Scientist: How does a small protein grip a surface where exposed strand backbone and a few hydrophobic side chains lie among serines and arginines? That is the problem posed by this site on an intracellular proteinase inhibitor BsuPI domain-containing protein from Pseudonardiales' order of actinobacteria, the Pseudonocardiales.

The target sequence is: MACTNEMLEVRAEVDVPQHRVGERVLLRLVVINISDRPCVRDLDPERLEIVVWSADGGTRLWSSNDCSSAKGAKPRTLAPGEPVASSVRWAGRTSEPGCPARRATVPAGEYRLLSRVDDVISGPTQFVRVS

The starting minibinder, 76 residues long, is: MKYDPENLENLTEEEQYELAEEFFKEYGLYDEDEDEMFISEDLIYFFVKNYPKYKKEGKEGLEKLVKKLEEYIEKQ

Folding the sequences together gives this model.
């Protein structure tokens, strides 16, 4: 059976939640079947997104979808309670839709990570960049 | 070779991602110019677990691994 949105929980994770400016960092989108039965969900990269926001949530700094065109159907059976993750190695620079070549280094400070599978959106995850 | 092929499972998650990404780009599974793309952890794990045995078979073994990775990617 297909996983409905209500059967899923999505989380955003930062591998090294306090890292130095200039370092790349692994960002994770985790999806969990929170129902009590197995179900199938298409985890096509086109349906996934990780976004870095300013700490107050007011400024969108980077999106995994701005500069990547990865796609391809990826049906995945999710066992009850099983986490399934997809990762992006973020360079620590900004992006904008259309992927303009000019990208600024995200400075030291506090930030928020969000992720989604289609319209199922995670809660925010805080992280810190230091000099 | 940046990492010891006999000890890939001892690498950090970031190191495993980097190794997998480099391999996938080298063998044409991903675009060399693409950066910051999603790679499923299942795919990375499959690669890390299988790379040592196929590496031992040299170029021919790595070509077999590439074919299995393509099947894994396309099936998903």

Colleague: The structures and binding changes all come from computation, not measurement. Every mutation is in the binder, and each mutant is compared with the parent sequence, meaning the best design so far.

Scientist: What is your best estimate: does Y17→H, in the first helix, strengthen, weaken or preserve binding?

Colleague: Strengthens it greatly, by this estimate, so H17 is carried forward. Both rings rest against target L26, S87, V88 and R89, but histidine adds a hydrogen bond to the S87 backbone. Binder E18 also gains a salt bridge to target R89. The smaller ring probably places a polar atom where the strand can use it.

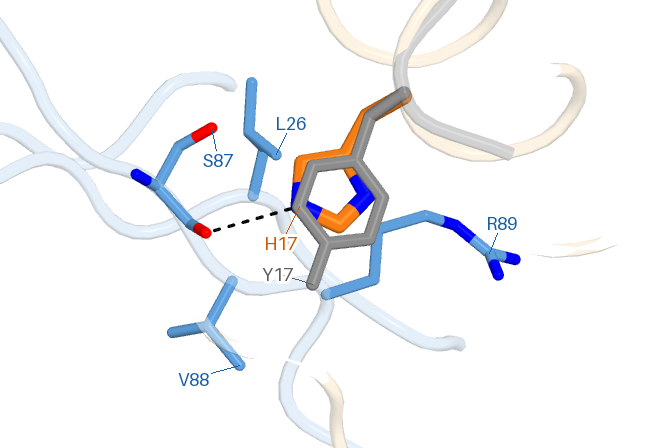
Y17→H beside target L26, S87, V88 and R89, with the old side chain gray, the new one orange and target residues blue. These views use one predicted model apiece and draw its polar contacts as dashes; a bond that most other predictions lack is treated as absent in the text.

Scientist: Does E21→R/E34→D/F38→E make this a weaker binder in the model?

Colleague: Yes, much weaker, with no reliable bound arrangement predicted. In the parent sequence, helix residue E21 pairs with target R89, loop residue E34 hydrogen-bonds to target S69, and F38 nestles against target L29, L48, I50 and V88. Putting a carboxylate in that hydrophobic patch is plausibly costly, though the mutations cannot be separated.

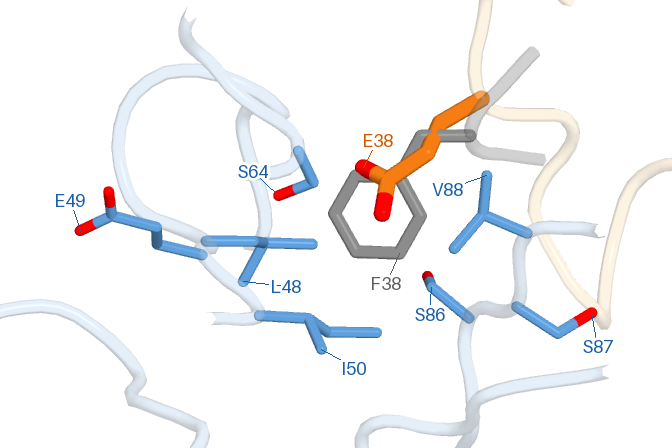
F38→E overlaid on the parent's pose, near target L48, I50 and V88.

Scientist: Does predicted binding survive E34→A/D42→N intact?

Colleague: No, it weakens sharply, and the model cannot place the binder with confidence. Alanine cannot make E34's side-chain hydrogen bonds, and asparagine removes the charge that pairs D42, in the second helix, with target R76. Either loss could matter.

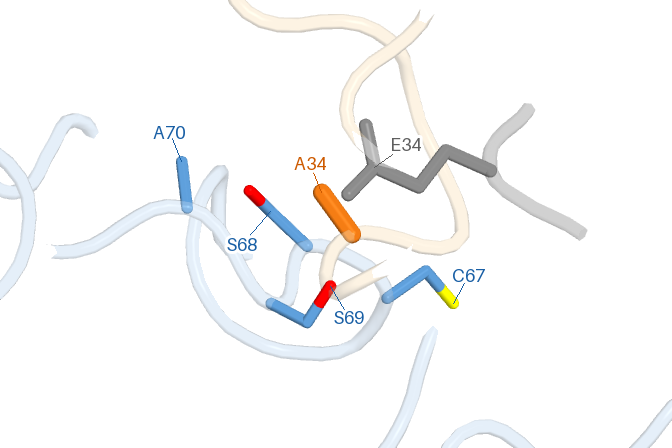
E34→A overlaid on the parent's pose, beside target S68 and S69.

Scientist: Does E14→S/S40→P confer improved recognition of the target?

Colleague: Yes, predicted recognition improves, and both mutations are kept. Serine gives up the first helix's E14 salt bridge to target R89 but removes a negative charge near target D15. Loop position 40 only grazes the target before and after. Reduced repulsion or a loop stiffened by proline could explain the gain.

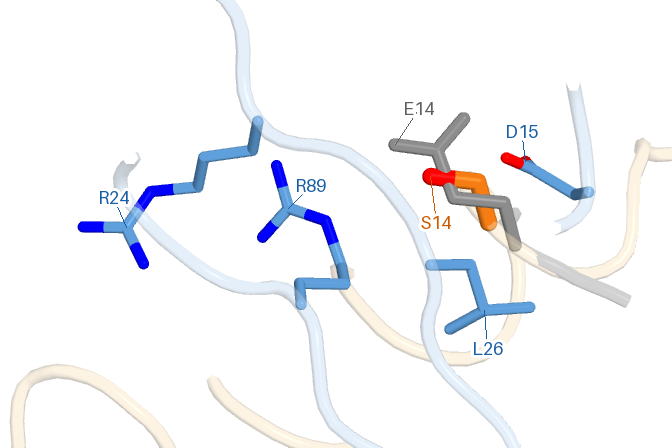
E14→S with target D15, R24, L26 and R89.

Scientist: True or false: S14→L strengthens binding.

Colleague: False; predicted binding is essentially unchanged, so S14 stays. Leucine reaches target R24, V25, L26 and R89, whereas serine hardly meets the surface. Extra contact here brings no evident benefit.

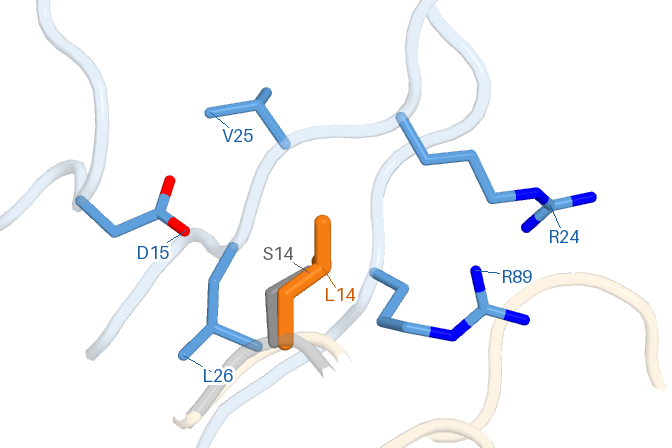
S14→L with target R24, V25, L26 and R89.

Scientist: Does the E18→Q mutant retain less affinity than the parent sequence?

Colleague: No, it is predicted to retain about the same, and E18 remains. Both side chains lie against target R89 from the first helix, and binder S14 gains a hydrogen bond to that arginine. The charge at 18 seems dispensable here.

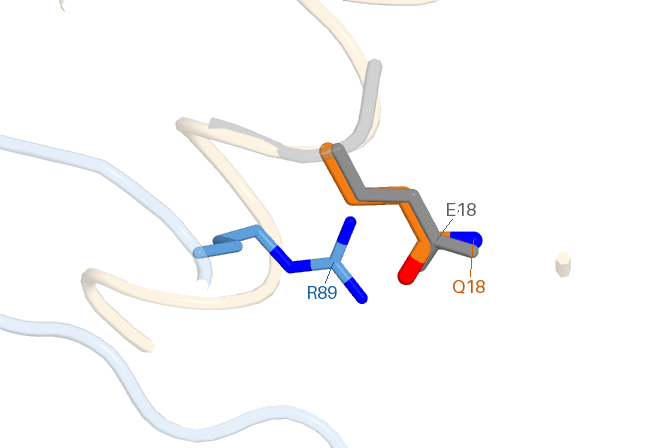
E18→Q beside target R89.

Scientist: Would you estimate that F38→Y strengthens, weakens or preserves binding?

Colleague: Weakens it greatly, by this estimate. Tyrosine still meets target L48, I50 and V88 but loses L29 and S64. The only addition is a hydroxyl, so I infer that this largely hydrophobic pocket accommodates the extra length or polarity poorly.

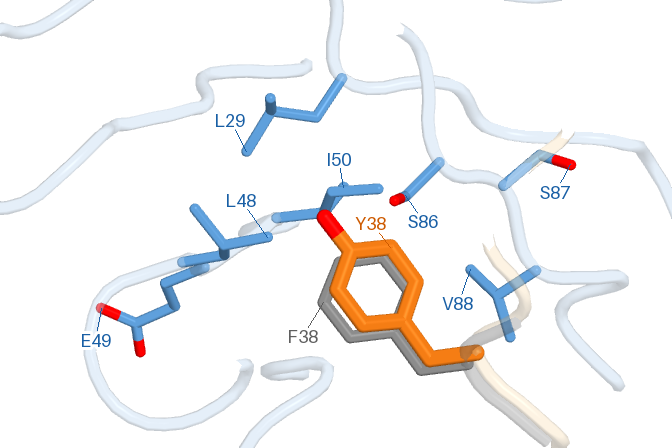
F38→Y among target L29, L48, I50 and V88.

Scientist: Does M37→N/F38→M/E41→M make this a weaker binder?

Colleague: No, a stronger one in the prediction, and it becomes the parent sequence. M38 fits against target L48, E49, I50 and S86, perhaps helped by its flexibility. In the second helix, M41 loses the salt bridge to target R28 but still lies against it, and keeps the backbone hydrogen bond to target A85. Loop position 37 remains peripheral. No single mutation can take the credit.

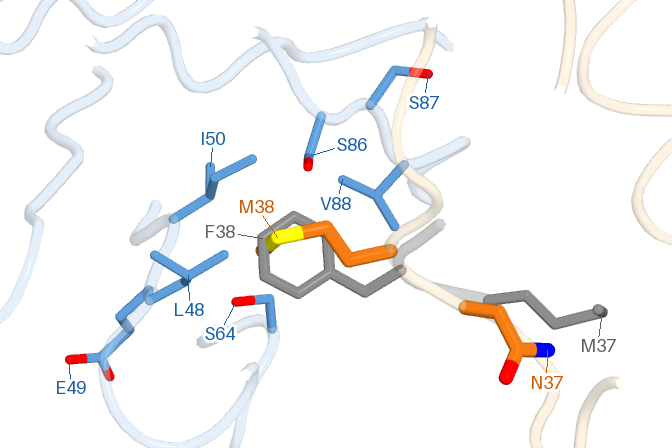
F38→M and M37→N with target L48, E49, I50 and S86 to V88.

Scientist: Does binding survive K59→E intact?

Colleague: Yes, intact by prediction, though with no gain to carry forward. Position 59 is in the third helix, where neither side chain makes lasting contact with the target, which probably explains why reversing the charge matters so little.

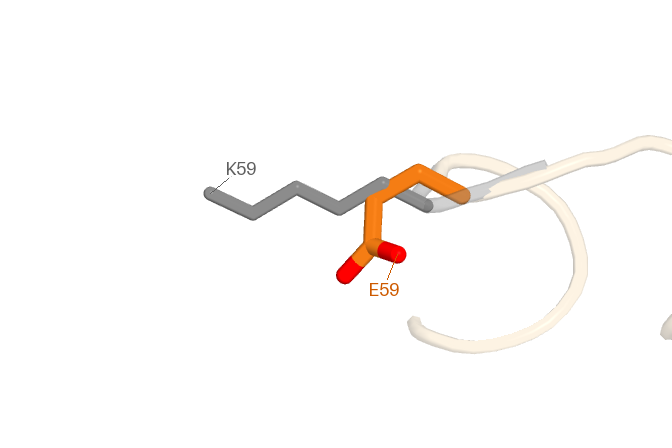
K59→E, with no target residue near enough to draw.

Scientist: Does H17→Y/E34→D/I39→M confer improved recognition?

Colleague: No, modelled recognition worsens greatly. Tyrosine loses histidine's hydrogen bond to target S87, and the shorter D34 no longer holds target S68 and S69. Loop residue 39 keeps its backbone bond to target S87, while binder D35 loses its salt bridge to target R24. The earlier single mutation at 17 makes tyrosine a suspect, but the others may contribute.

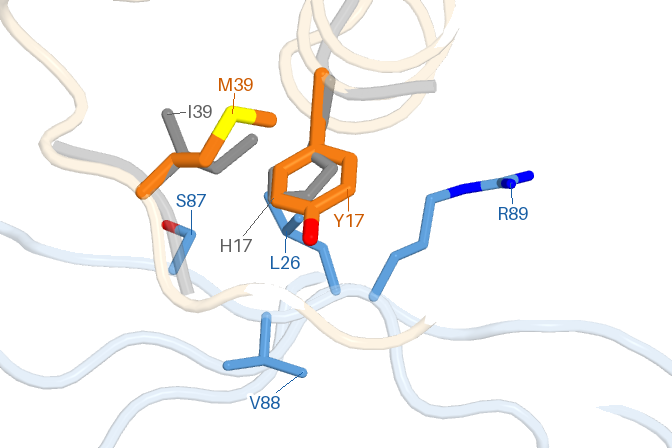
H17→Y and I39→M with target L26, S87, V88 and R89.

Scientist: True or false: I73→V strengthens binding.

Colleague: False; computed binding is essentially unchanged. This third-helix position only brushes target K74 with either residue, so trimming one carbon has little to disturb at the interface.

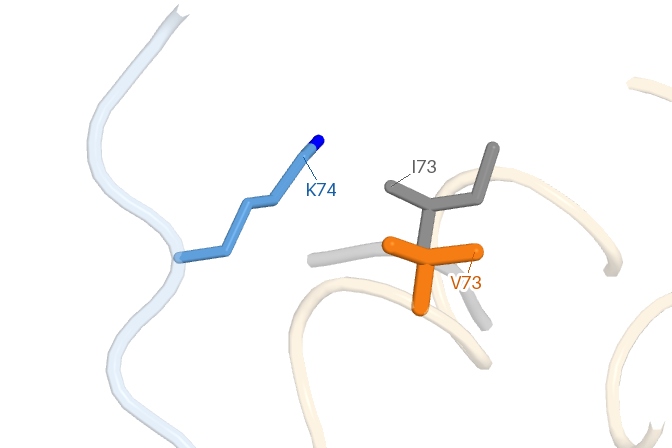
I73→V near target K74.

Scientist: Does E13→K/E18→K/M41→E retain less affinity than the parent sequence?

Colleague: No, expected affinity is about the same, and the parent stands. The first-helix lysines forfeit salt bridges to target R28 and R89, and K13 puts a positive charge near that R28. Meanwhile, binder E41 restores its own bridge to it. These effects may cancel, or each may be small.

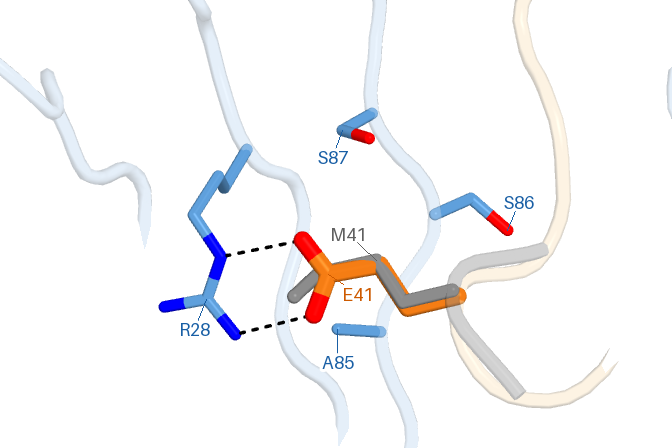
M41→E with target R28, A85, S86 and S87.

Scientist: What is your estimate for E18→V/E34→K/E36→M: stronger, weaker or preserved binding?

Colleague: Far weaker, by this estimate, with no dependable placement on the target. In the parent sequence, loop residue E36 hydrogen-bonds to target W62 and the A91 backbone, and pairs with target R103. Methionine cannot replace that polar network. Removing three acids and adding a lysine also seems ill suited to an arginine-rich surface, though the individual costs are unknown.

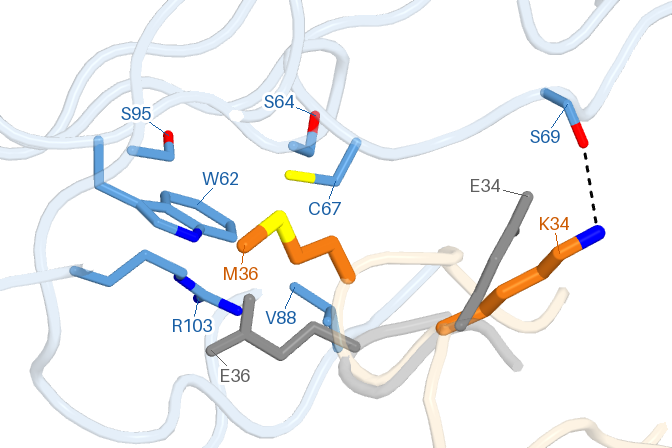
E36→M and E34→K with target W62, S69 and R103.

Scientist: Does E34→Q alone make this a weaker binder?

Colleague: No, predicted binding is about unchanged. Glutamine stays against target S68 but loses the hydrogen bonds to S68 and S69. Apparently neither those bonds nor the charge is essential, which cautions against blaming binder position 34 for the earlier combined losses.

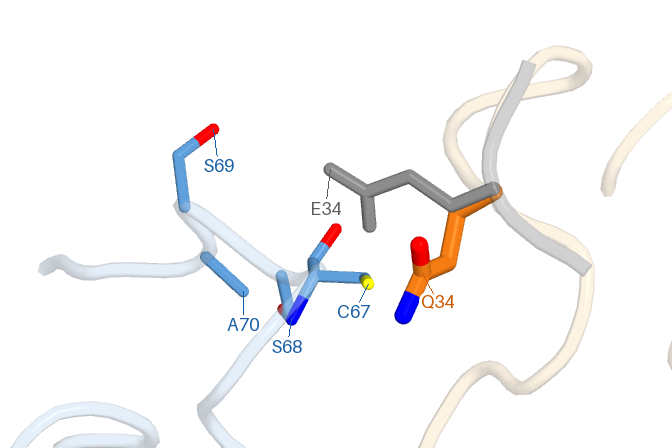
E34→Q beside target C67 to A70.

Scientist: Does binding survive E34→S intact?

Colleague: Yes, intact in the model, though E34 is retained. Serine touches target S68 and hydrogen-bonds to it, without engaging S69. Tolerance of so small a residue shifts suspicion toward D42→N in the earlier pair, although alanine lacks serine's hydroxyl.

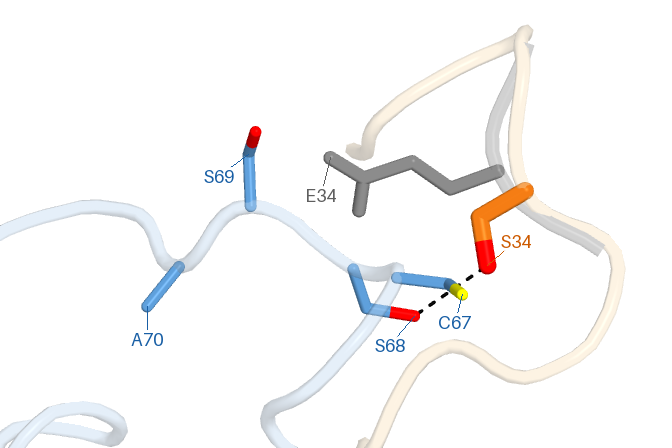
E34→S beside target C67 to A70.

Scientist: Does D4→T/M41→E confer improved recognition?

Colleague: No; predicted recognition is essentially unaffected. Loop position 4 has no stable contact either way. E41 adds a salt bridge to target R28 and a hydrogen bond to target S87, keeping the backbone bond to A85. The cost of stripping water from a carboxylate may offset those additions.

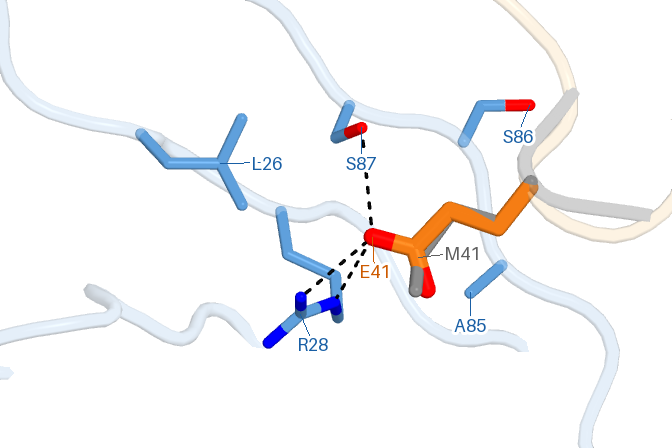
M41→E with target L26, R28 and A85 to S87.

Scientist: True or false: M38→Q/P40→S strengthens binding.

Colleague: False; computed binding gets weaker. Glutamine hydrogen-bonds to target S86 but abandons L48, E49 and I50, while position 40 stays marginal. Lost hydrophobic contact is a likely cause, though removing proline may also loosen the loop.

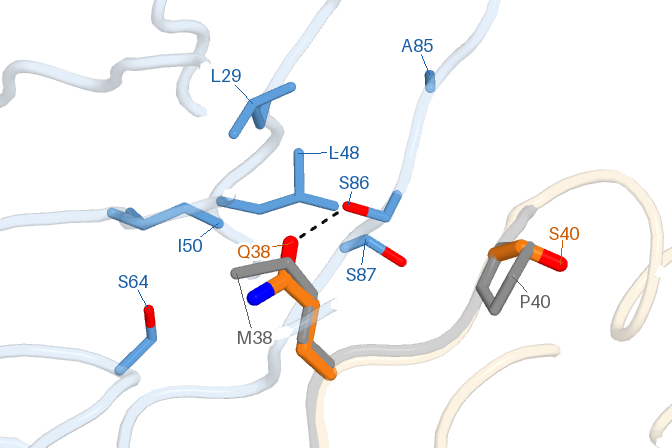
M38→Q and P40→S with target L48, I50, A85 and S86.

Scientist: Does S14→K/I39→T/M41→Q retain less affinity than the parent sequence?

Colleague: Yes, far less is predicted, and the bound geometry becomes uncertain. Lysine replaces a serine that hydrogen-bonds to target R89, possibly introducing repulsion. Binder residues 39 and 41 bond to target S87 and A85 through backbone atoms, which the replacements still have, so the old contacts do not settle the cause.

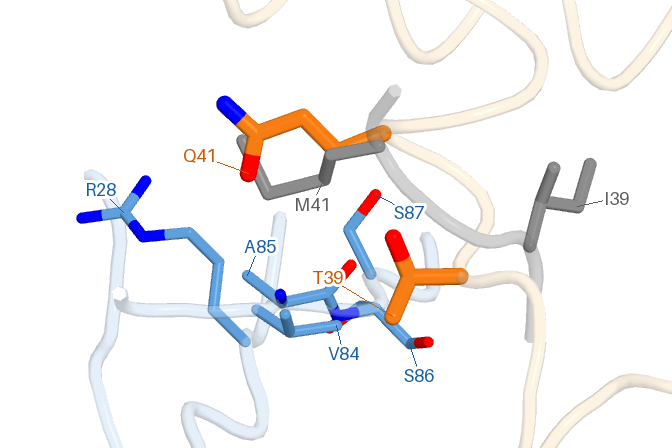
M41→Q and I39→T overlaid on the parent's pose, near target R28, A85 and S87.

Scientist: Would you estimate that N37→I strengthens, weakens or preserves binding?

Colleague: Preserves it, by this estimate, and N37 stays. Both residues merely skim target S87 and V88, consistent with this loop position accepting polar and hydrophobic side chains alike.

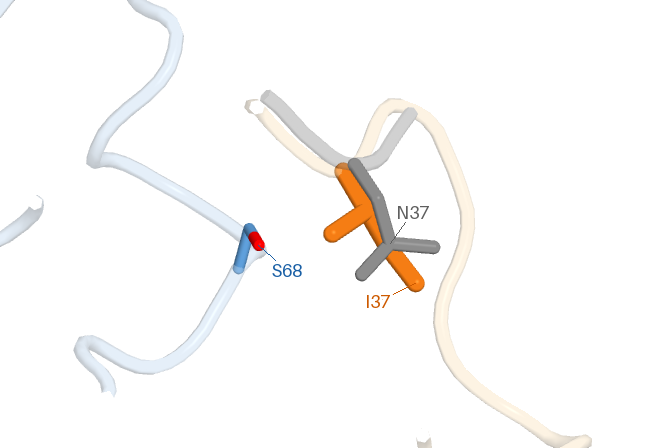
N37→I with target S68.

Scientist: Which design comes out best overall?

Colleague: The one carrying E14→S/Y17→H/M37→N/F38→M/S40→P/E41→M. It is predicted to bind far better than the start, with a confidently modelled interface.

Its sequence is: MKYDPENLENLTESEQHELAEEFFKEYGLYDEDEDENMIPMDLIYFFVKNYPKYKKEGKEGLEKLVKKLEEYIEKQ

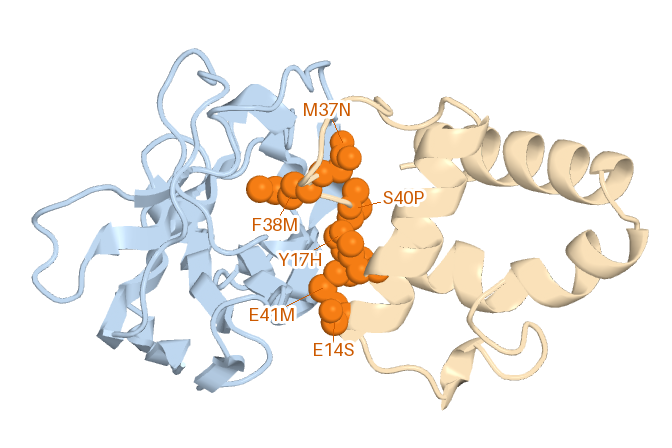
The final complex, with the target pale blue, the binder pale orange and side chains that differ from the start as orange spheres.

Scientist: What does this target want from a binder?

Colleague: The predictions favor close engagement of the target strand from A85 to R89. Binder residues 39 and 41 supply backbone hydrogen bonds, and position 17 does best with histidine, which both covers the strand and bonds to it. At binder position 38, they favor a nonpolar side chain, methionine or phenylalanine, against target L48 and I50. Serine at 14 and proline at 40 help as a pair.

Around that center, binder D35, E36 and D42 pair with target arginines and look worth keeping, although none is tested alone. There is more freedom elsewhere in the binder: serine or leucine at 14, glutamate, glutamine or serine at 34, methionine or glutamate at 41, and some latitude at 18, 37, 59 and 73.

The predictions argue most directly against tyrosine at 17 or 38. With less certainty, because the mutations come in groups, they also disfavor glutamate or glutamine at 38 and stripping several acids from the binding loop and its neighboring helix.